# Substitutions in a minibinder against Imm1

The target was the Paenibacillus immunity protein Imm1, or possibly one domain of it: MIKSISIDAWNGATFKEEIVVNPTWTDTLSILRKLDGDKFTLVFFEVSDTDSALVGGGPEYFIVSITIDDSIYTLMNDKQGNSEIPLVAGGQLGNYCDNICIELIPMLEVIRYFYETGKLLELHKWKQE

The starting design was a 66-residue minibinder: MPREVIEEARLEDGWTVIKLRDPDTGRYYLDLVDPDGNVRELGPSDSPLSLIRSLVKARRLIRRAR

Co-folded model of the target and the binder:
């Protein structure tokens, strides 16, 4: 069960955290769709001390990482990783390999499965960190 | 050479996250500064993804201090 979900909200070089305790899926979907790579750049899911998830970036591409039993997994797409895409996550501009830059629909699929089950959707590729 | 401050990000409740770069190694670091000015180093970050993980760590530490 997801304990809380938070999203950063930037105003220049200052940010605050907006937090929802015991979020519904409707809450979760609404928050994830706020990610624009500008004002809203990083969503964090707290489950326990060992289990969590993050989604960063937007509005078109996202980084998705899920932690289960302290093991960190990053969602991959089918691309070769030959180029990089600039994304803003946690208010930080970074260049990310295109093979971990996830589009909206796959991101929502994976996060919904994690929300419902606490597990990785194994139909997708994951890189353990 | 001393680490160079790249960016500062201020939380509304007085905490600061500082991104630094070691010019000798090219590594990035995040420092978390509490409202009293005490500094905690969140380790080196060799990639944008590891930097995000350090930012999440900072936010969790802040939450637990409240």
């Amino acid at each position: 069960m997801i304990k809380s979900i938070s999203i950063d909200a930037w105003n220049g070089a200052t940010f605050k955290e907006e937090i929802v305790v015991n979020p519904t899926w409707t809450d979760t979907l609404s928050i994830l769709r706020k990610l624009d790579g500008d004002k809203f750049t990083l969503v964090f899911f707290e489950v326990s001390d060992t289990d969590s998830a993050l989604v960063g970036g937007g509005p078109e591409y996202f980084i998705v990482s899920i932690t289960i039993d302290d093991s960190i997994y990053t969602l991959m797409n089918d691309k070769q990783g030959n180029s990089e895409i600039p994304l803003v996550a946690g208010g930080q501009l970074g260049n990310y390999c295109d093979n971990i830059c996830i589009e909206l629909i796959p991101m929502l699929e994976v996060i919904r499965y994690f929300y419902e089950t606490g597990k990785l959707l194994e139909l997708h590729k994951w890189k353990q960190e | 050479m001393p680490r160079e401050v790249i960016e500062e990000a201020r939380l509304e409740d007085g905490w600061t996250v500082i991104k630094l770069r070691d010019p000798d190694t090219g590594r990035y670091y995040l420092d978390l500064v509490d409202p009293d000015g005490n500094v905690r180093e969140l380790g080196p970050s060799d990639s944008p993804l590891s930097l995000i993980r350090s930012l999440v760590k900072a936010r969790r530490l802040i939450r637990r201090a409240r």

The site lay mostly on the target's strands. The binder's first strand and the following loop formed backbone hydrogen bonds with target A13 and F15. Its helix covered a nonpolar patch that included target L42, F44, L54, A89 and Y96, and carried arginines that paired with target E17, E46 and D49.

All structures and binding effects here were computed, and none was measured. Each candidate was made from, and compared with, the best design so far, called the working design.

## E7F

Binder E7, on the first strand, hydrogen-bonded to target Q92. The predicted change in binding for E7F was a decrease, and glutamate stayed. The phenylalanine lay against target W10 and Q92, but its side chain could form no hydrogen bond. In these surroundings, the added packing may not have repaid that loss.

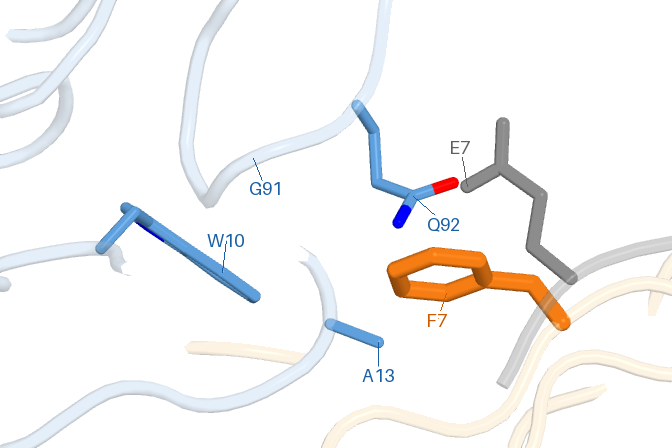
Binder E7F, with the old side chain in gray, the new one in orange, and target W10, A13, G91 and Q92 in blue. Dashes in these pictures mark polar contacts in a single prediction; the description keeps to bonds found in a majority of the models.

## A9L and R53A

Binder A9, on the first strand, rested against target W10 and F15, while R53, on the helix, touched target I72. The variant with both substitutions was predicted to bind far less strongly and was set aside. It could not be placed reliably on the target. Leucine may have crowded the strand pairing, but the effects of the substitutions could not be separated.

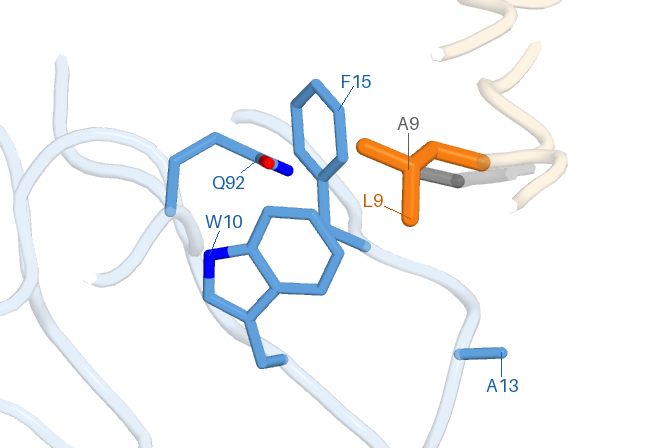
Binder A9L with target W10, A13, F15 and Q92.

## L55T

Binder L55, on the helix, lay against target G90. With L55T applied, binding was expected to go up, and this candidate became the working design.

Threonine only grazed target L42, G90 and Q92. Elsewhere, binder L11 gained contact with target K16, and binder R59 with target D8 and F15. A smaller side chain beside the target's glycine loop may have let other residues settle closer.

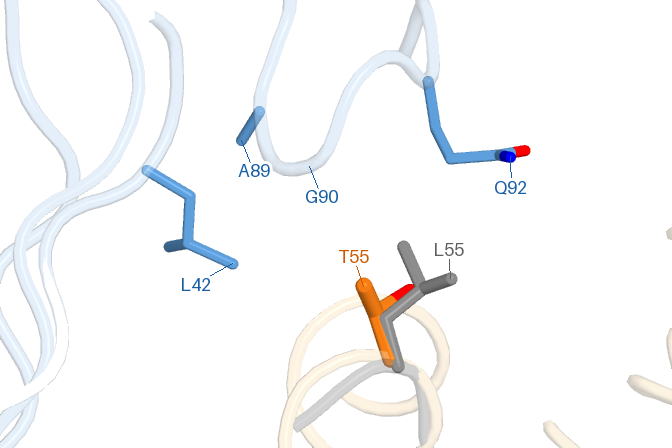
Binder L55T with target L42, A89, G90 and Q92.

## A9M and V56L

Binder A9 touched target W10 and F15, and V56, on the helix, touched target F44. The doubly substituted variant was modelled as a much weaker binder than the working design and was dropped.

Leucine reached target L42 as well as F44, but methionine kept only target W10. Binder R10 lost its backbone hydrogen bonds to target A13 and F15, and binder L11 lost target K16. This suggested that bulk at position 9 pried the strands apart, although V56L could also have contributed.

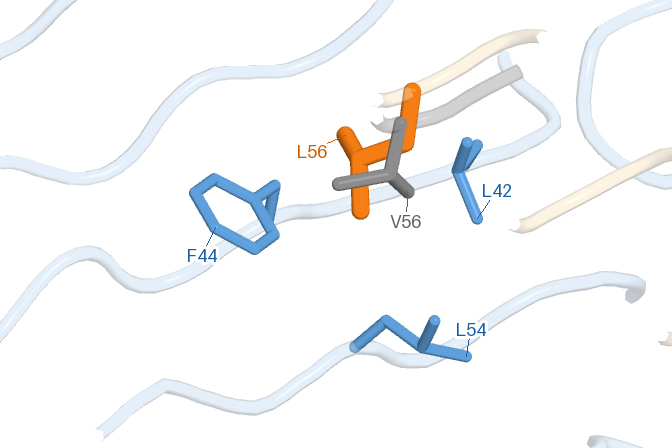
Binder V56L with target L42, F44 and L54.

## E12K and R59Y

Binder loop residue E12 made a backbone hydrogen bond with target F15 and touched target K16. On the helix, R59 lay against target D8, F15 and E17, forming a salt bridge with D8 and a hydrogen bond to the backbone of target G90. For this binder, E12K with R59Y was predicted to hinder binding severely, and neither was kept.

No dependable bound structure emerged. The charge reversal near target K16 and the removal of the salt bridge were both plausible causes.

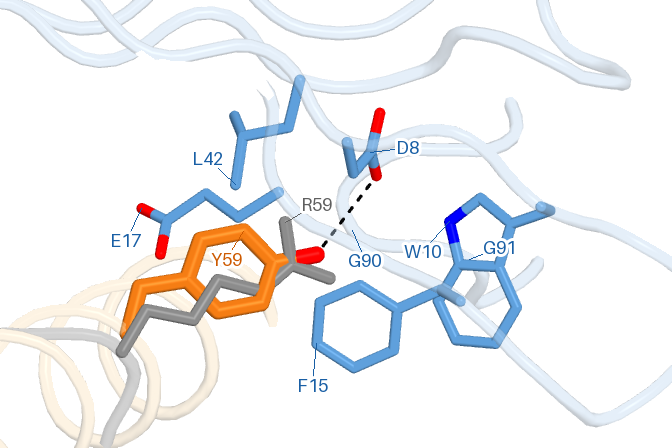
Binder R59Y, from the paired substitution, with target residues including D8, F15, E17 and G90.

## R59Y

This candidate changed only binder R59, the partner of target D8 and G90. The computed effect of R59Y was a large decrease in binding, so arginine stayed.

Tyrosine touched target E17 and L42 without replacing arginine's polar bonds. Binder K19, P48 and R60 lost their respective links to target Q92, G94 and E46, while binder L49 reached target E129 and binder R66 paired with target E17. Such scattered changes suggested that accommodating tyrosine shifted the binder unfavorably.

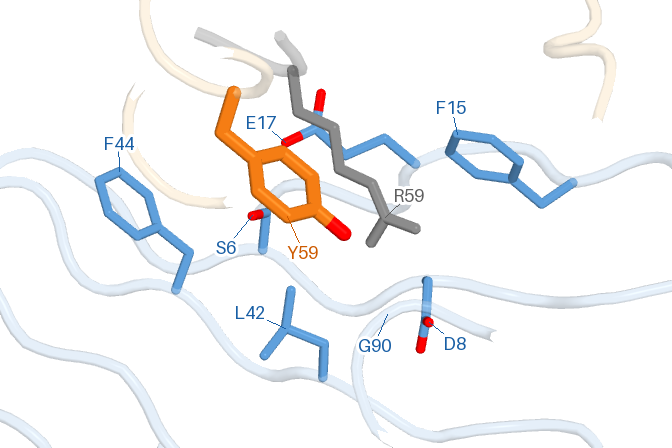
Binder R59Y with target residues including D8, E17, L42 and G90.

## R60K

Binder R60, on the helix, touched target F44, formed a salt bridge with target E46 and hydrogen-bonded to the backbone of target S48. The R60K variant was predicted to bind much less strongly and was discarded.

Lysine retained only the F44 contact. Binder R59 lost its hydrogen bond to target G90 and binder R64 its salt bridge to target D49, although binder L49 gained target I100. Conserving the charge was apparently not enough to conserve the helix's polar contacts.

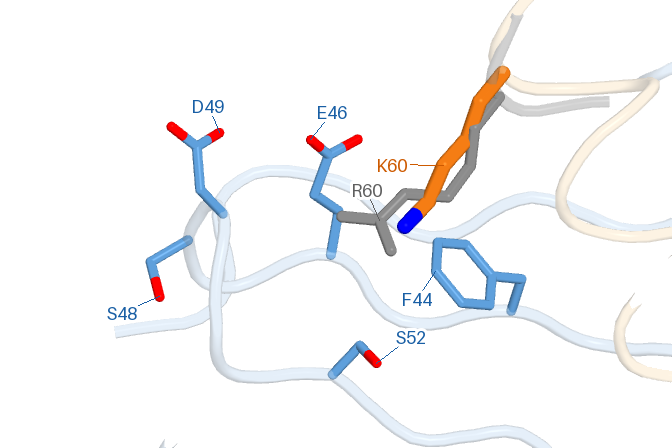
Binder R60K with target F44, E46, S48, D49 and S52.

## L11S

Binder L11, on the first strand, rested on target F15 and K16. With serine in its place, predicted binding rose sharply, and L11S joined L55T in the working design.

Serine still touched target F15, and binder V17 now reached that ring too, while binder R60 lost its hydrogen bond to target S48. Removing bulk may have let the binder's strands fit more closely around F15, though the contacts hardly explained the size of the gain.

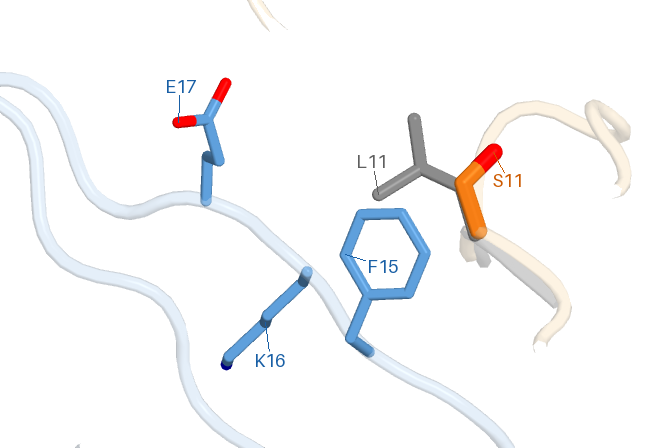
Binder L11S with target F15, K16 and E17.

## R59H and R63I

Binder R59 bonded to target D8 and G90 and touched target F15 and E17. A helical turn away, R63 touched target I19 and paired with target E46. The variant with both substitutions was about equal to the working design in computed binding and was not adopted.

Histidine lay against target F15 and hydrogen-bonded to target E17, which isoleucine also touched. Binder I62 reached F15, and binder R66 bonded to the E17 backbone. These gains may have offset the lost salt bridges.

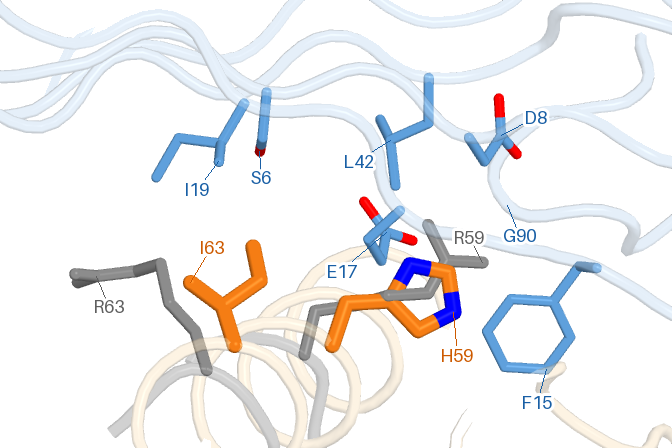
Binder R59H and R63I with target residues including D8, F15, E17 and I19.

## V17I

Binder V17, on the second strand, touched target F15. For this binder, V17I was predicted to be roughly neutral, and valine stayed. Isoleucine met the same ring and found no new partner, so its extra carbon apparently added little.

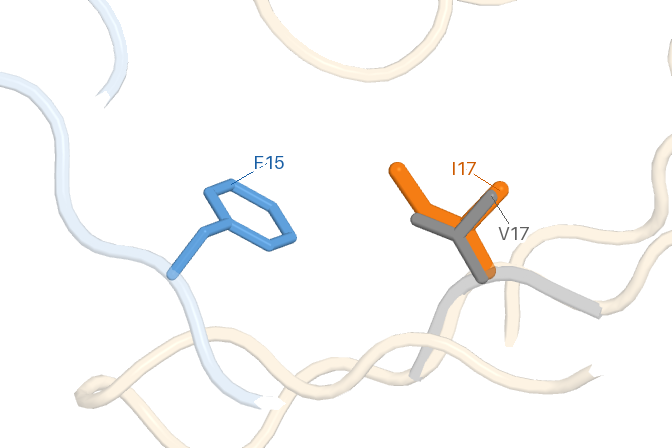
Binder V17I with target F15.

## A9L and R59M

Binder A9 sat against target W10 and F15, while binder R59 spanned target D8, F15, E17 and G90. The modelled result of A9L with R59M was a decrease in binding, and the pair was rejected.

Leucine touched target W10 and A13, and methionine only target F15. Binder R53, T55 and I62 gained links to target E129, Q92 and F15, respectively. Crowding at position 9, the loss of arginine's polar bonds, or both may have outweighed these additions.

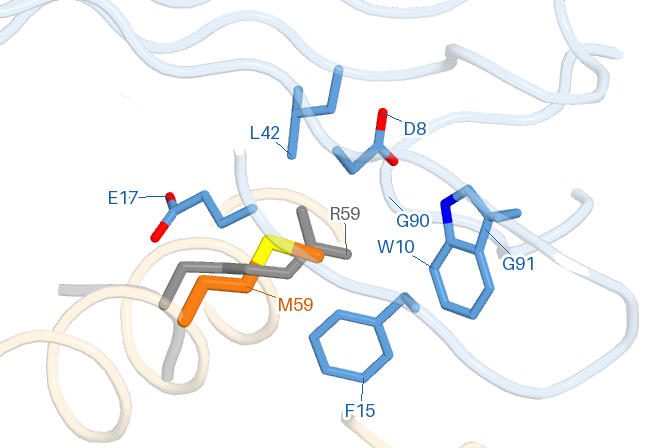
Binder R59M with target residues including D8, F15, E17 and G90.

## S50A and R59F

Binder S50, on the helix, had no consistent target contact, whereas R59 held its bonds to target D8 and G90. The variant carrying S50A and R59F was expected to bind about as strongly as the working design, which remained unchanged.

Alanine likewise found no partner. Phenylalanine lay across target D8, F15 and E17, and binder I62 gained F15, so packing may have compensated for the polar bonds. The contrast with tyrosine could not be assigned to its hydroxyl alone, because this candidate also carried L11S and S50A.

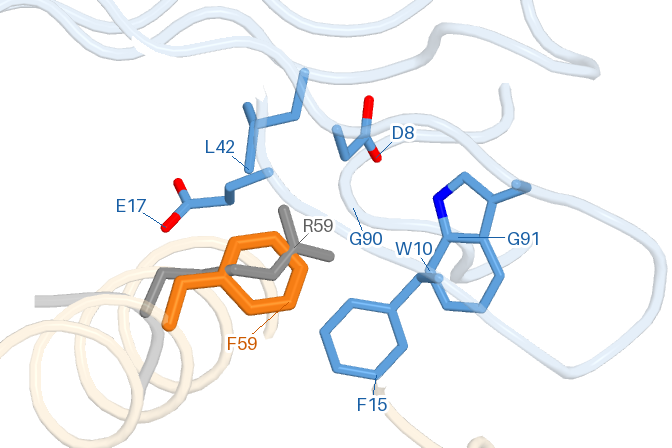
Binder R59F with target residues including D8, F15 and E17.

## R60H

Binder R60 now touched target F44 and paired with target E46. With R60H applied, computed binding stayed about flat, and arginine was retained.

Histidine made no lasting target contact, which suggested that the salt bridge was dispensable in this design. The earlier lysine penalty may therefore have reflected disturbances elsewhere, or the different fit before L11S.

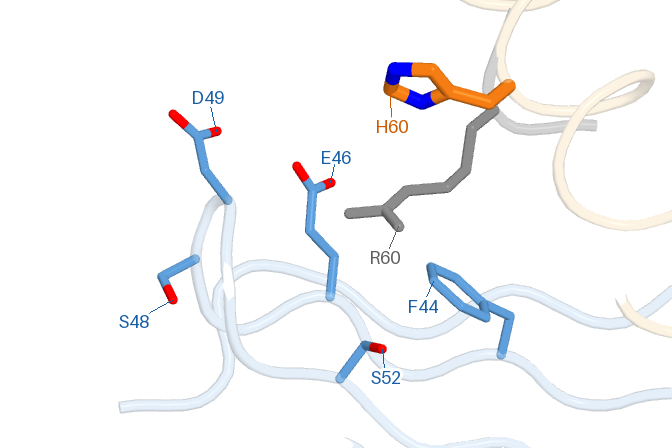
Binder R60H with target F44, E46, S48, D49 and S52.

## E7F and K19T

Binder E7 by now only brushed target G91 and Q92, while K19, on the second strand, hydrogen-bonded to Q92. The variant with both substitutions was predicted to be a stronger binder than the working design and replaced it.

Phenylalanine lay against target W10, G91 and Q92, and threonine both touched and hydrogen-bonded to Q92. Unlike in the starting design, E7 had no hydrogen bond to lose, and the shorter residue at position 19 may have made room for the ring. Neither substitution was tested alone in this background, so the credit belonged to the pair.

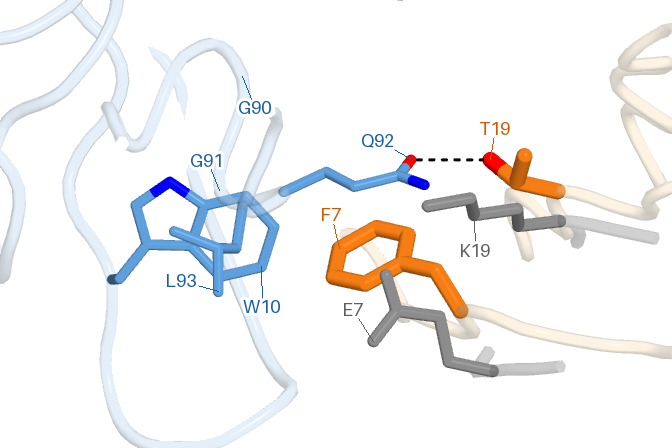
Binder E7F and K19T with target W10, G90, G91, Q92 and L93.

## L51F

Binder L51, on the helix, made only glancing contact with target Q92. The predicted change for L51F was a large decrease in binding, and leucine stayed. The ring met Q92 more fully, so the contacts did not explain the loss. Crowding was possible, since binder F7 and T19 already lay against that glutamine.

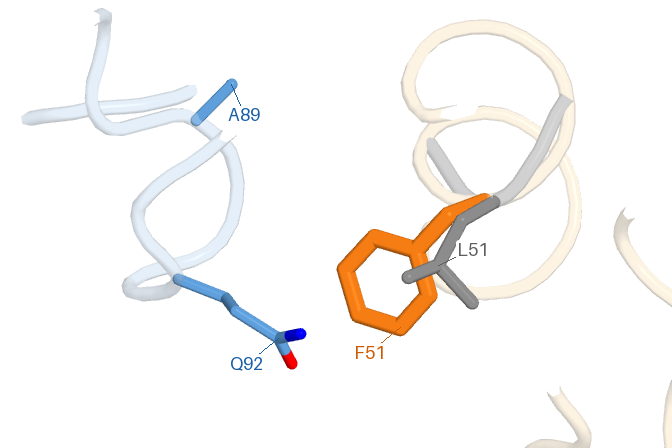
Binder L51F with target A89 and Q92.

## S11F and I52Y

Binder S11 touched target F15, while I52, on the helix, nestled among target L42, L54, I63, A89 and Y96. The variant with S11F and I52Y was computed to bind far less strongly and was abandoned.

Its position on the target was too uncertain to assign contacts. Tyrosine may have been too large and polar for the pocket, and phenylalanine may have undone the benefit of a small residue at position 11.

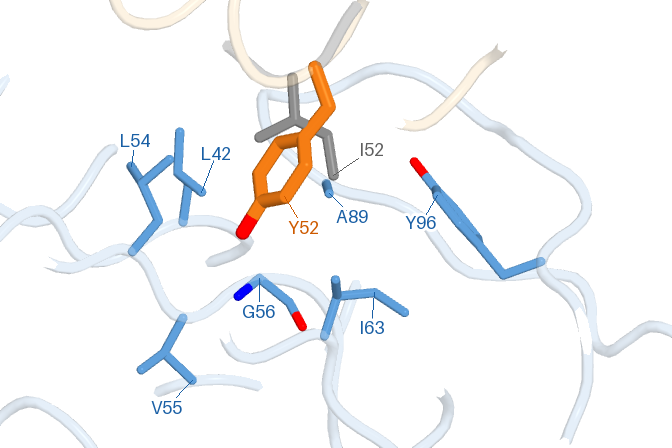
Binder I52Y with target residues including L42, L54, I63, A89 and Y96.

## R66D

Binder R66, at the C terminus, lightly brushed target I19. The R66D variant was predicted to bind about as strongly as the working design and was not kept. Aspartate had no stable target contact, suggesting that this position was too peripheral for its charge to matter much.

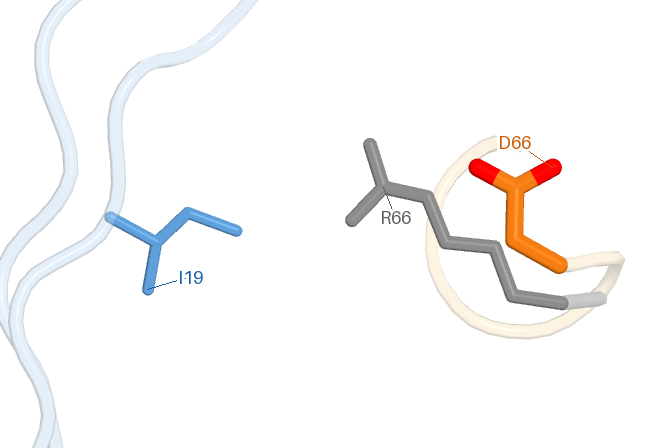
Binder R66D with target I19.

## The final design and what the target favored

The best design carried E7F, L11S, K19T and L55T: MPREVIFEARSEDGWTVITLRDPDTGRYYLDLVDPDGNVRELGPSDSPLSLIRSTVKARRLIRRAR

It was predicted to bind far more strongly than the starting design, and its interface was modelled with confidence.

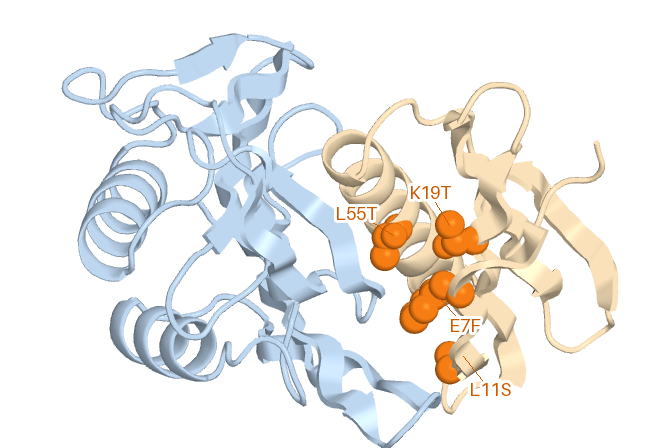
The final complex, with the target in pale blue, the binder in pale orange and the substituted side chains as orange spheres.

The predictions favored a binder whose R10 and E12 backbones paired with the target around A13 and F15, with small side chains at binder positions 9 and 11 and valine or isoleucine at 17. Every candidate that enlarged position 9 fared worse, although each carried another substitution. Near target W10 and Q92, binder F7 was favored together with T19, but not alone in the starting design.

On the helix, the favored arrangement placed aliphatic I52 in the target's nonpolar pocket, V56 against target F44 and a compact threonine at 55. Binder arginines 59, 60, 63 and 64 faced target D8, E17 and E46, though some were replaceable in later designs at little predicted cost. In the backgrounds tried, the predictions argued most clearly against phenylalanine at binder position 51, tyrosine at 59 and lysine at 60.